# Nanobody mutations at the surface of an ArsR-type helix-turn-helix protein

The target is a bacterial HTH arsR-type domain-containing protein.

Target sequence: MHLITVKLEEVFQALADRTRIRIMRLLVDTGEEICLCELVDSLQELQYKLSRHLKTLRQAGLLTTIKDGRWLYHRLVTGSPTMGPLSDLIRSVPDEDDVFSGDLARFRERICLREDGRCRVGIQTSDLATGAR

Starting nanobody, numbered sequentially along the chain: QVQLVESGGGLVQAGGSLRLSCTASGYEGPFNAMAWYRQAPGKERELVAAIFSSGSTYYADSVKGRFTISRDNTKNTVSLQMDSLKPEDTAVYYCNAVDTSPGRGGLIRFWGQGTQVTVSS

Backbone model:
Amino acid sequence: MHLITVKLEEVFQALADRTRIRIMRLLVDTGEEICLCELVDSLQELQYKLSRHLKTLRQAGLLTTIKDGRWLYHRLVTGSPTMGPLSDLIRSVPDEDDVFSGDLARFRERICLREDGRCRVGIQTSDLATGAR
Amino acid sequence: QVQLVESGGGLVQAGGSLRLSCTASGYEGPFNAMAWYRQAPGKERELVAAIFSSGSTYYADSVKGRFTISRDNTKNTVSLQMDSLKPEDTAVYYCNAVDTSPGRGGLIRFWGQGTQVTVSS
């Protein structure tokens, strides 16, 4: 069995985006598996934009996706020798203008809608769900 | 020990109203969320309404416009006003409170014993 190798330049390219850093920071700070609807409500970004960002992060080897029923959960890749140092870097980014703390506060509310640790309800900010799939 | 005690359930005719109440004891300070769930026989438990410490609310589509959730943080009480009741609202209603305090390591949920609501046609 061989580990999947991801080139470092592809990782930095995937992280060269404000919204993708916010996604990574939320995952690092919480340690949670997070579904797309929770990310929409937490970051207050359009569903289709977040879906594209998640694909970019997954293709760079930073996220894995787990399907459970109709819900897709996203989590940080574990077991990679680069993920530990990368997570530390993400955690160290200053939270100017309380963007990350805002994302986290909304996530802490949103996660209260789970039942048995699983997503049960879709996007609550309905105008953010009207974008392209 | 955190205890949640529901009250206000009963039998009512379709189109009628009931008010459920739930008081939490054994917890200092407001919960991050308080909510009502319901479970009809043979069905999965479903979230009906939630109210967060921020004051934001959530309602299931099936009850929007008919049910109103409210809370009194000083008494750790959550209420559910149920108007225009339908036979489909028949279920055991459970009070739920959520603590997400950093010192607890994630979500901790507390449940009441449930109160029966029966809506006759």
């Amino acid at each position: 069995m061989h580990l999947i190798t991801v080139k470092l330049e592809e990782v930095f390219q995937a992280l060269a985006d404000r919204t993708r850093i916010r996604i990574m920071r939320l995952l690092v700070d919480t340690g949670e598996e997070i579904c797309l609807c929770e990310l929409v409500d937490s970051l207050q970004e359009l569903q289709y934009k977040l879906s594209r960002h998640l694909k970019t992060l997954r293709q760079a080897g930073l996220l894995t996706t787990i399907k459970d029923g109709r819900w897709l959960y996203h989590r940080l890749v574990t077991g990679s020798p680069t993920m530990g140092p990368l997570s530390d870097l993400i955690r160290s980014v200053p939270d100017e203008d309380d963007v990350f703390s805002g994302d986290l506060a909304r996530f802490r509310e949103r996660i209260c809608l789970r039942e048995d640790g699983r997503c049960r309800v879709g996007i609550q900010t309905s105008d953010l769900a009207t974008g392209a799939r | 020990q955190v205890q949640l005690v529901e009250s206000g359930g009963g039998l009512v005719q379709a189109g009628g109203s009931l008010r459920l109440s739930c008081t939490a004891s054994g917890y200092e300070g407001p919960f991050n969320a308080m909510a009502w769930y319901r479970q009809a026989p043979g069905k999965e438990r479903e979230l009906v309404a939630a109210i967060f410490s921020s004051g934001s609310t959530y309602y299931a589509d099936s009850v929007k416009g008919r049910f109103t959730i409210s809370r009194d943080n000083t008494k750790n009480t959550v209420s559910l006003q149920m108007d225009s009741l339908k036979p489909e609202d028949t279920a055991v209603y459970y009070c739920n409170a959520v603590d997400t305090s950093p010192g607890r390591g994630g979500l901790i949920r507390f449940w009441g014993q449930g109160t029966q609501v029966t809506v006759s046609s």

All structures and outcomes here are computed, so each verdict reflects a predicted interface rather than an experiment.

## CDR2 and the contacts around target C112 and L113

The first mutant combines F52L and Y58H in CDR2, and its predicted affinity is lower. In the starting design, binder F52 lies against target E109, C112 and L113, while binder Y58 covers target L113, V121 and Q124. The mutant cannot be placed on the target reliably. Shrinking both aromatic side chains may leave L113 poorly covered, but their effects cannot be separated. The starting sequence remains the working design.

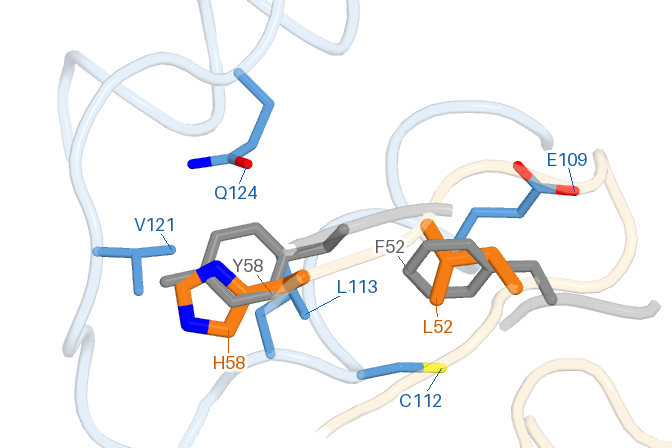
F52L and Y58H near target E109, C112, L113, V121 and Q124, with old side chains in gray, new ones in orange and target residues in blue. Throughout, dashed lines are the polar contacts of just the one model drawn; the text follows the consensus of the predictions, so the two can differ.

Pairing A33Y in CDR1 with R109D in CDR3 is predicted to be damaging. Binder A33 rests on target C112, and binder R109 hydrogen-bonds to the backbone of target C112 and R114. Again no dependable binding mode emerges. Aspartate is short and cannot donate hydrogen bonds to backbone carbonyls as arginine can, and a tyrosine could crowd C112. Either might be responsible, and neither is kept.

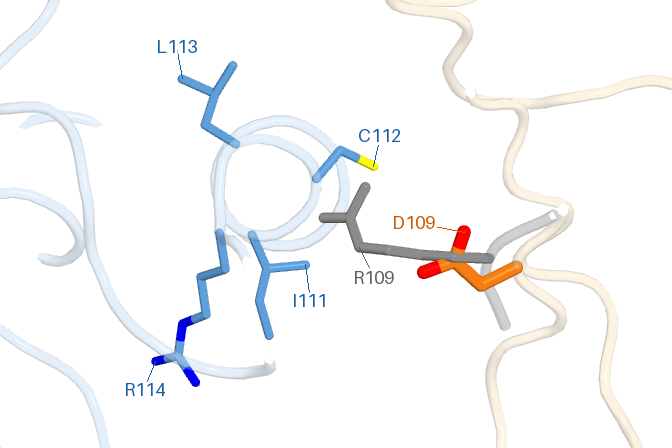
R109D, with the mutant laid onto the earlier design's pose, near target I111, C112, L113 and R114.

S101T, in CDR3, is predicted to be tolerated, with essentially no change. Neither serine nor threonine makes a consistent contact with the target, so the extra methyl group presumably has nothing to act on. The working design keeps its serine.

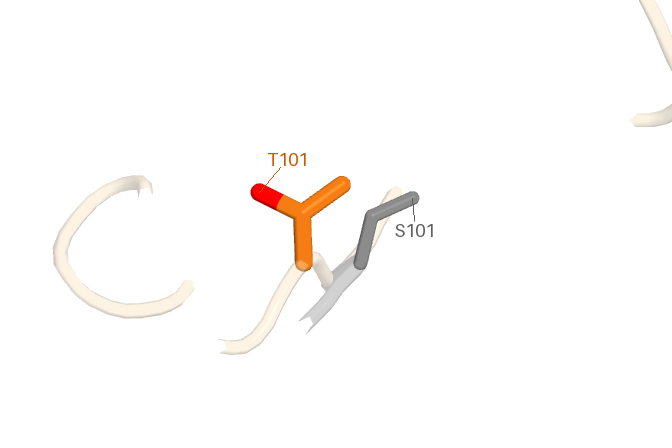
S101T, with no target residue close enough to be drawn.

## The loops facing target R108, E109 and C112

With S53L in CDR2 and T100P in CDR3, predicted affinity is higher. Binder S53 has no regular partner, whereas the leucine just reaches target E109. Binder T100 only grazes target R108 and C112, but the proline settles against R108.

The neighbors adjust too: binder N32 meets target C112, the backbone of binder S54 gains a hydrogen bond to target E109, and binder F52 loses touch with C112. The loops appear to sit better on this helical stretch, though neither mutation can be credited alone. Both enter the working design.

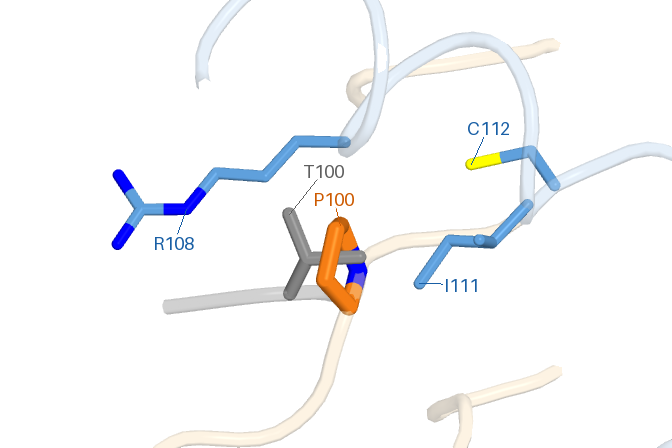
T100P beside target R108, I111 and C112.

Y58E in CDR2 together with R104F in CDR3 is predicted to be severely damaging. In the working design, binder Y58 spans target L113, V121 and Q124, while binder R104 only brushes target E32. The mutant has no reliable placement. Putting a carboxylate beside leucine and valine is a plausible cause, although removing a positive charge near E32 could also contribute. Both mutations are dropped.

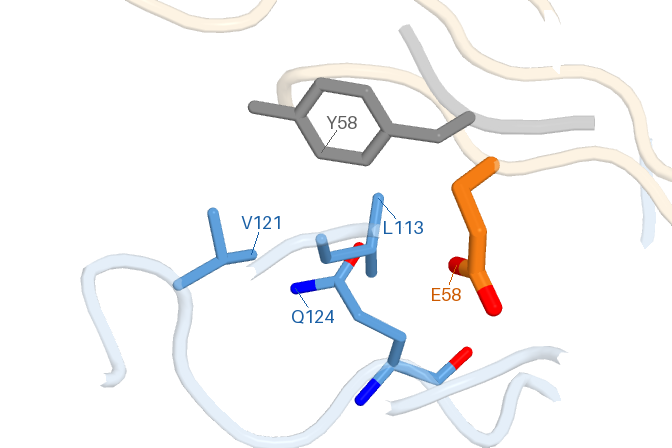
Y58E near target L113, V121 and Q124.

For A33L in CDR1 with R109K in CDR3, predicted affinity is lower. The leucine keeps the alanine's contact with target C112 and extends to L113. The lysine still hydrogen-bonds to the backbone of target R114 but lacks the arginine's bond to C112. Elsewhere, binder R104 reaches target G31, and binder Y58 comes away from target L113.

Lysine preserves the charge but not the broad, planar arrangement of donors in arginine, which may matter here. The leucine could also be disturbing the fit around L113. The working design stays as it is.

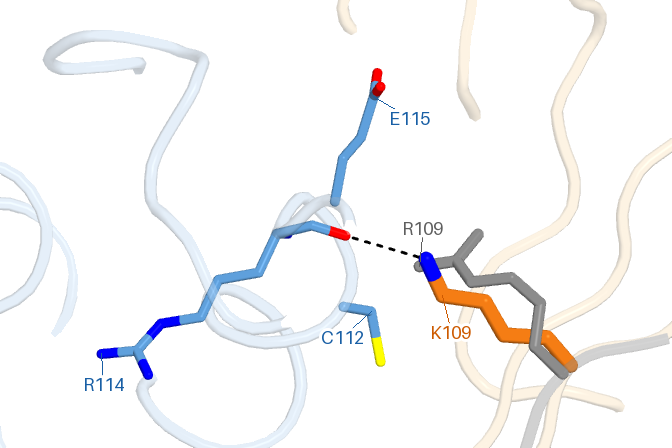
R109K near target C112, R114 and E115.

The next mutant carries Y58F in CDR2 and L107A in CDR3, and predicted affinity is much lower. Binder L107 ordinarily lies across target I111 and C112, and binder Y58 across target L113, V121 and Q124. With both changed, the prediction finds no convincing complex. Y58F removes only a hydroxyl, while L107A removes most of a hydrophobic side chain. That makes the alanine the more obvious suspect, but it is not tested alone. Neither change is retained.

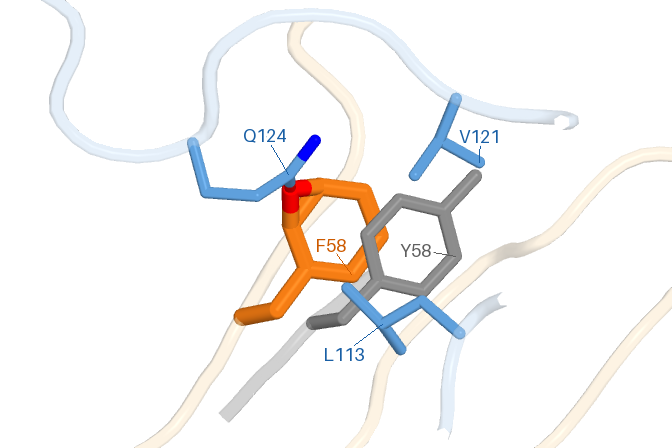
Y58F near target L113, V121 and Q124.

On its own, G55L in CDR2 is predicted to be tolerated, leaving affinity about where it was. Neither the glycine nor the leucine holds a contact with the target, although neighboring binder S56 picks up a hydrogen bond to target E109. The loop seems to have room for a large side chain without benefiting from it in this setting. The working design keeps G55.

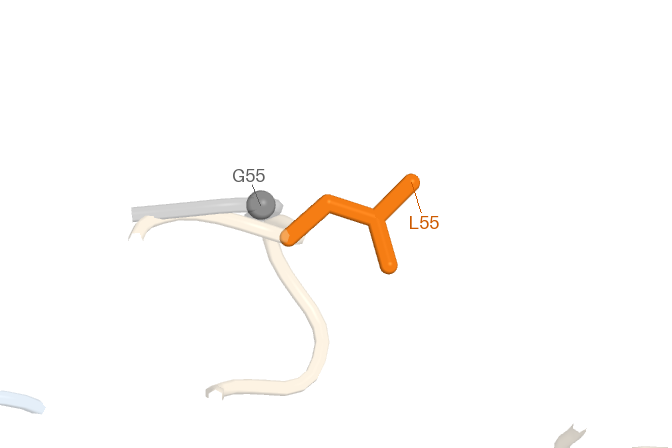
G55L, with no target residue near enough to appear.

Combining A33L in CDR1 with L107Y in CDR3 is predicted to be highly damaging. The original binder residues both touch target C112, with L107 also covering I111, and the mutant yields no trustworthy arrangement. Enlarging both side chains may overfill the space around C112. Since A33L still allowed a defined complex when paired with R109K, suspicion falls on the tyrosine or on the combination. Both are discarded.

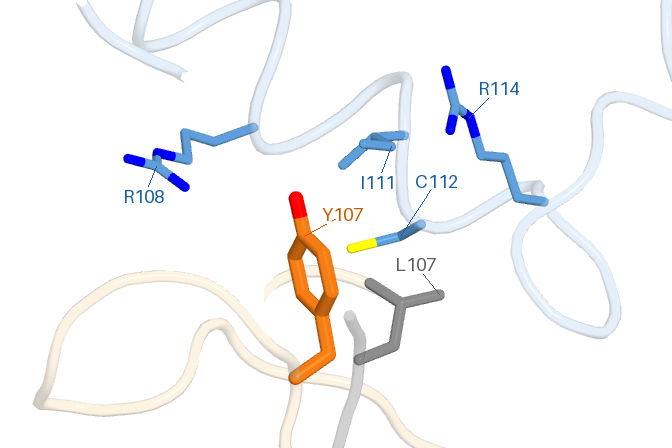
L107Y near target R108, I111, C112 and R114.

A33M, a single mutation in CDR1, is predicted to be advantageous. The methionine rests on target C112 just as the alanine does, so no new partner explains the gain. A flexible, unbranched side chain may fit around the cysteine more closely. Leucine and tyrosine appeared at this position only alongside other mutations, so they give no clean comparison. M33 joins the working design.

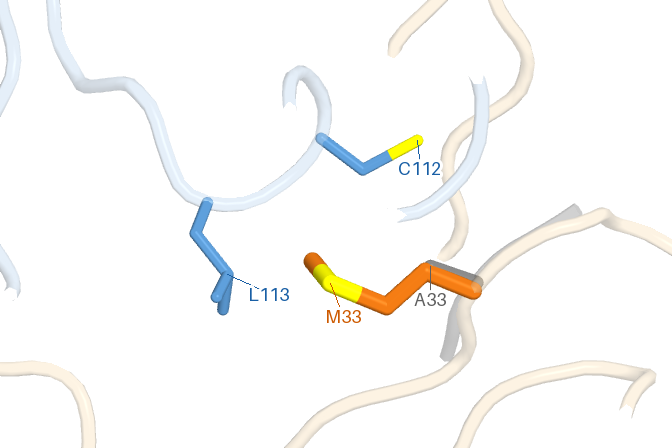
A33M beside target C112 and L113.

## CDR2 and its neighbors along target R106 to R110

When S54G and Y58V are made together in CDR2, predicted affinity is lower. Binder S54 hydrogen-bonds to target E109 through both its backbone and its side chain, whereas glycine makes only glancing contact. Valine at binder position 58 still touches target Q124 but no longer reaches L113 or V121. A backbone hydrogen bond from binder G105 to target E32 also disappears. Both mutations thin the interface, so both may contribute, and neither is carried forward.

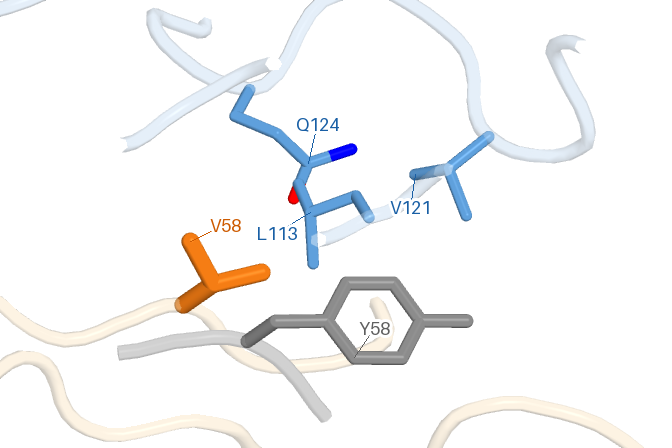
Y58V near target L113, V121 and Q124.

The pair N32H in CDR1 and G55L in CDR2 is predicted to be advantageous. Binder N32 sits against target E109 and C112, while the histidine lies against target R108 instead. L55 again has no consistent partner, and framework residue Y37 of the binder gains a hydrogen bond to target E115.

The earlier neutral result for G55L points toward the histidine, whose ring can lie along an arginine side chain. That result came before M33 was introduced, however, so the attribution is tentative. The working design takes both mutations.

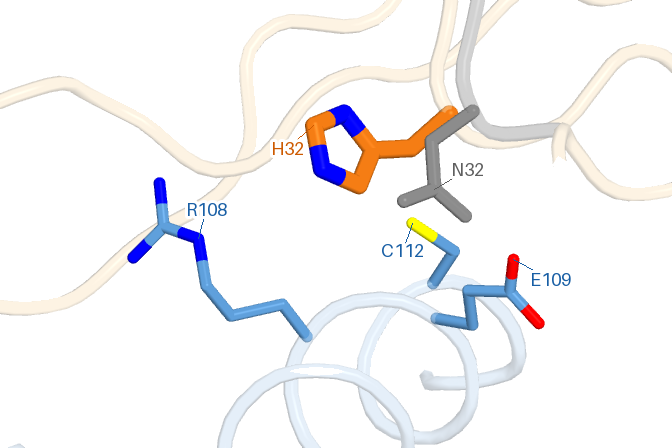
N32H near target R108, E109 and C112.

Introducing S54V in CDR2 and P100A in CDR3 gives higher predicted affinity. Valine gives up the serine's side-chain hydrogen bond to target E109, but keeps the backbone bond and adds nonpolar contact with the same residue. Alanine stays against target R108, without the contact that the proline also has with C112 by this stage.

Around them, the backbone of binder L53 now hydrogen-bonds to target E109, and binder L55 reaches target R106. Binder H32 moves from target R108 to E109, and the bond between binder Y37 and target E115 is lost. CDR2 appears to cradle the glutamate, with backbone groups meeting its charged tip and nonpolar side chains beside it. If so, the serine hydroxyl is dispensable, though the gain belongs to the pair. Both mutations are kept.

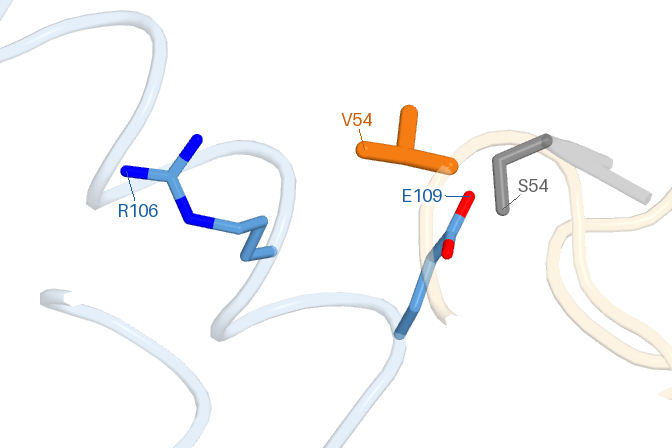
S54V beside target R106 and E109.

## CDR3 and the edges of the site

H32Y in CDR1 with L107T in CDR3 is predicted to be damaging. The tyrosine reaches target R108, E109 and C112, where the histidine touches only E109, and the threonine keeps the leucine's partners, target I111 and C112. Binder G106 gains a backbone hydrogen bond to target E32, while binder A100 loses target R108.

The contacts alone do not explain the decline. Threonine may cover the hydrophobic I111 less well, or the tyrosine may displace A100 from R108. The working design is unchanged.

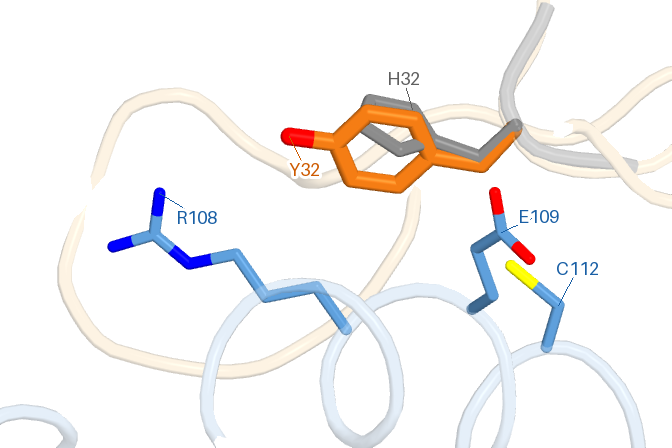
H32Y near target R108, E109 and C112.

Predicted affinity is lower for Y58N in CDR2 combined with R109K in CDR3. Binder Y58 now lies on target V121 and Q124; the asparagine touches and hydrogen-bonds to Q124 but leaves V121 uncovered. This time the lysine preserves the arginine's bonds to the backbone of target C112 and R114. The visible loss is therefore the nonpolar contact at position 58, although a cost from lysine cannot be excluded. Neither mutation is adopted.

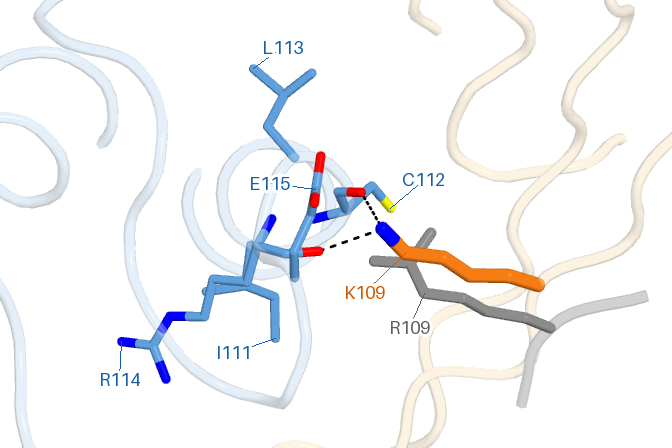
R109K near target I111, C112, L113, R114 and E115.

L55R, alone in CDR2, is predicted to be damaging. Binder L55 by now lies against target R106, E109 and R110, and its backbone hydrogen-bonds to E109. Arginine keeps that bond and the contacts with E109 and R110, and forms a salt bridge with target D41. However, it loses R106 and brings its positive charge close to R110, while binder L107 loses contact with target C112. Repulsion and poorer packing probably outweigh the salt bridge, so leucine stays.

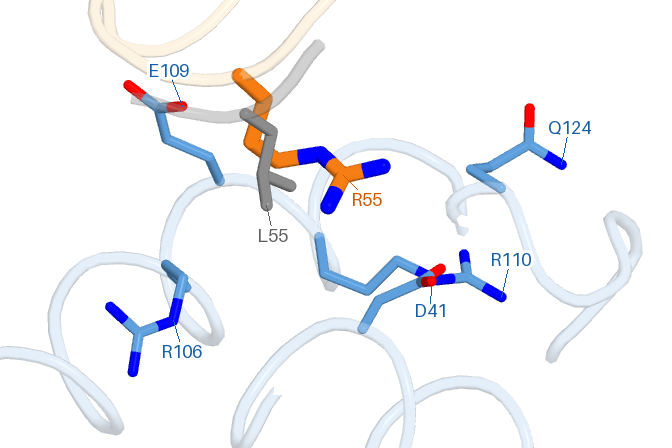
L55R among target D41, R106, E109, R110 and Q124.

## What this surface asks of a binder

The best design overall is the working design reached with S54V and P100A. Relative to the start, it carries N32H, A33M, S53L, S54V, G55L and T100A. Its predicted affinity is much higher, and its interface is modelled with confidence.

Final sequence: QVQLVESGGGLVQAGGSLRLSCTASGYEGPFHMMAWYRQAPGKERELVAAIFLVLSTYYADSVKGRFTISRDNTKNTVSLQMDSLKPEDTAVYYCNAVDASPGRGGLIRFWGQGTQVTVSS

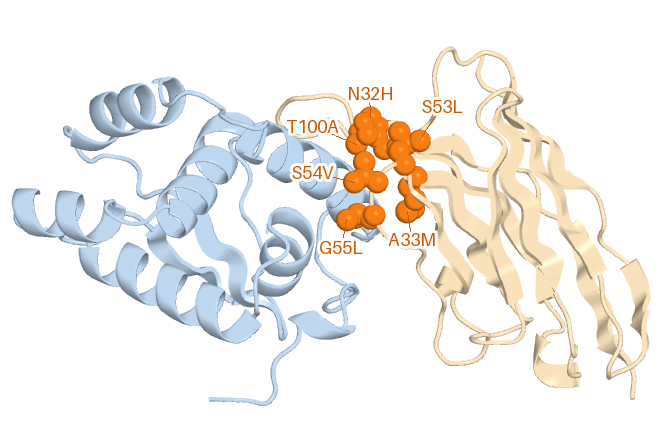
The whole final complex, with the target in pale blue, the binder in pale orange and side chains that differ from the start as orange spheres.

The predictions favor a binder that surrounds target E109 and covers the neighboring I111, C112 and L113. At E109, they favor backbone hydrogen bonds from binder positions 53 to 55, here leucine, valine and leucine, with H32 and F52 alongside. F52 also covers target L113. Around target C112, the preferred binder side chains are nonpolar: V98, L107 and especially M33, the only mutation predicted to help when made alone. A small residue at binder position 100 sits well against target R108.

At the edges, the predictions favor binder Y58 over target V121 and Q124, and binder R109 donating hydrogen bonds to the backbone of target C112 and R114. Every mutant that replaces F52, Y58, L107 or R109 of the binder has lower predicted affinity, although each carries a second mutation. The changes to avoid, on this evidence, are trimming those side chains, enlarging positions 33 and 107 together, and placing a positive charge at binder position 55 beside target R110, even when it gains a salt bridge.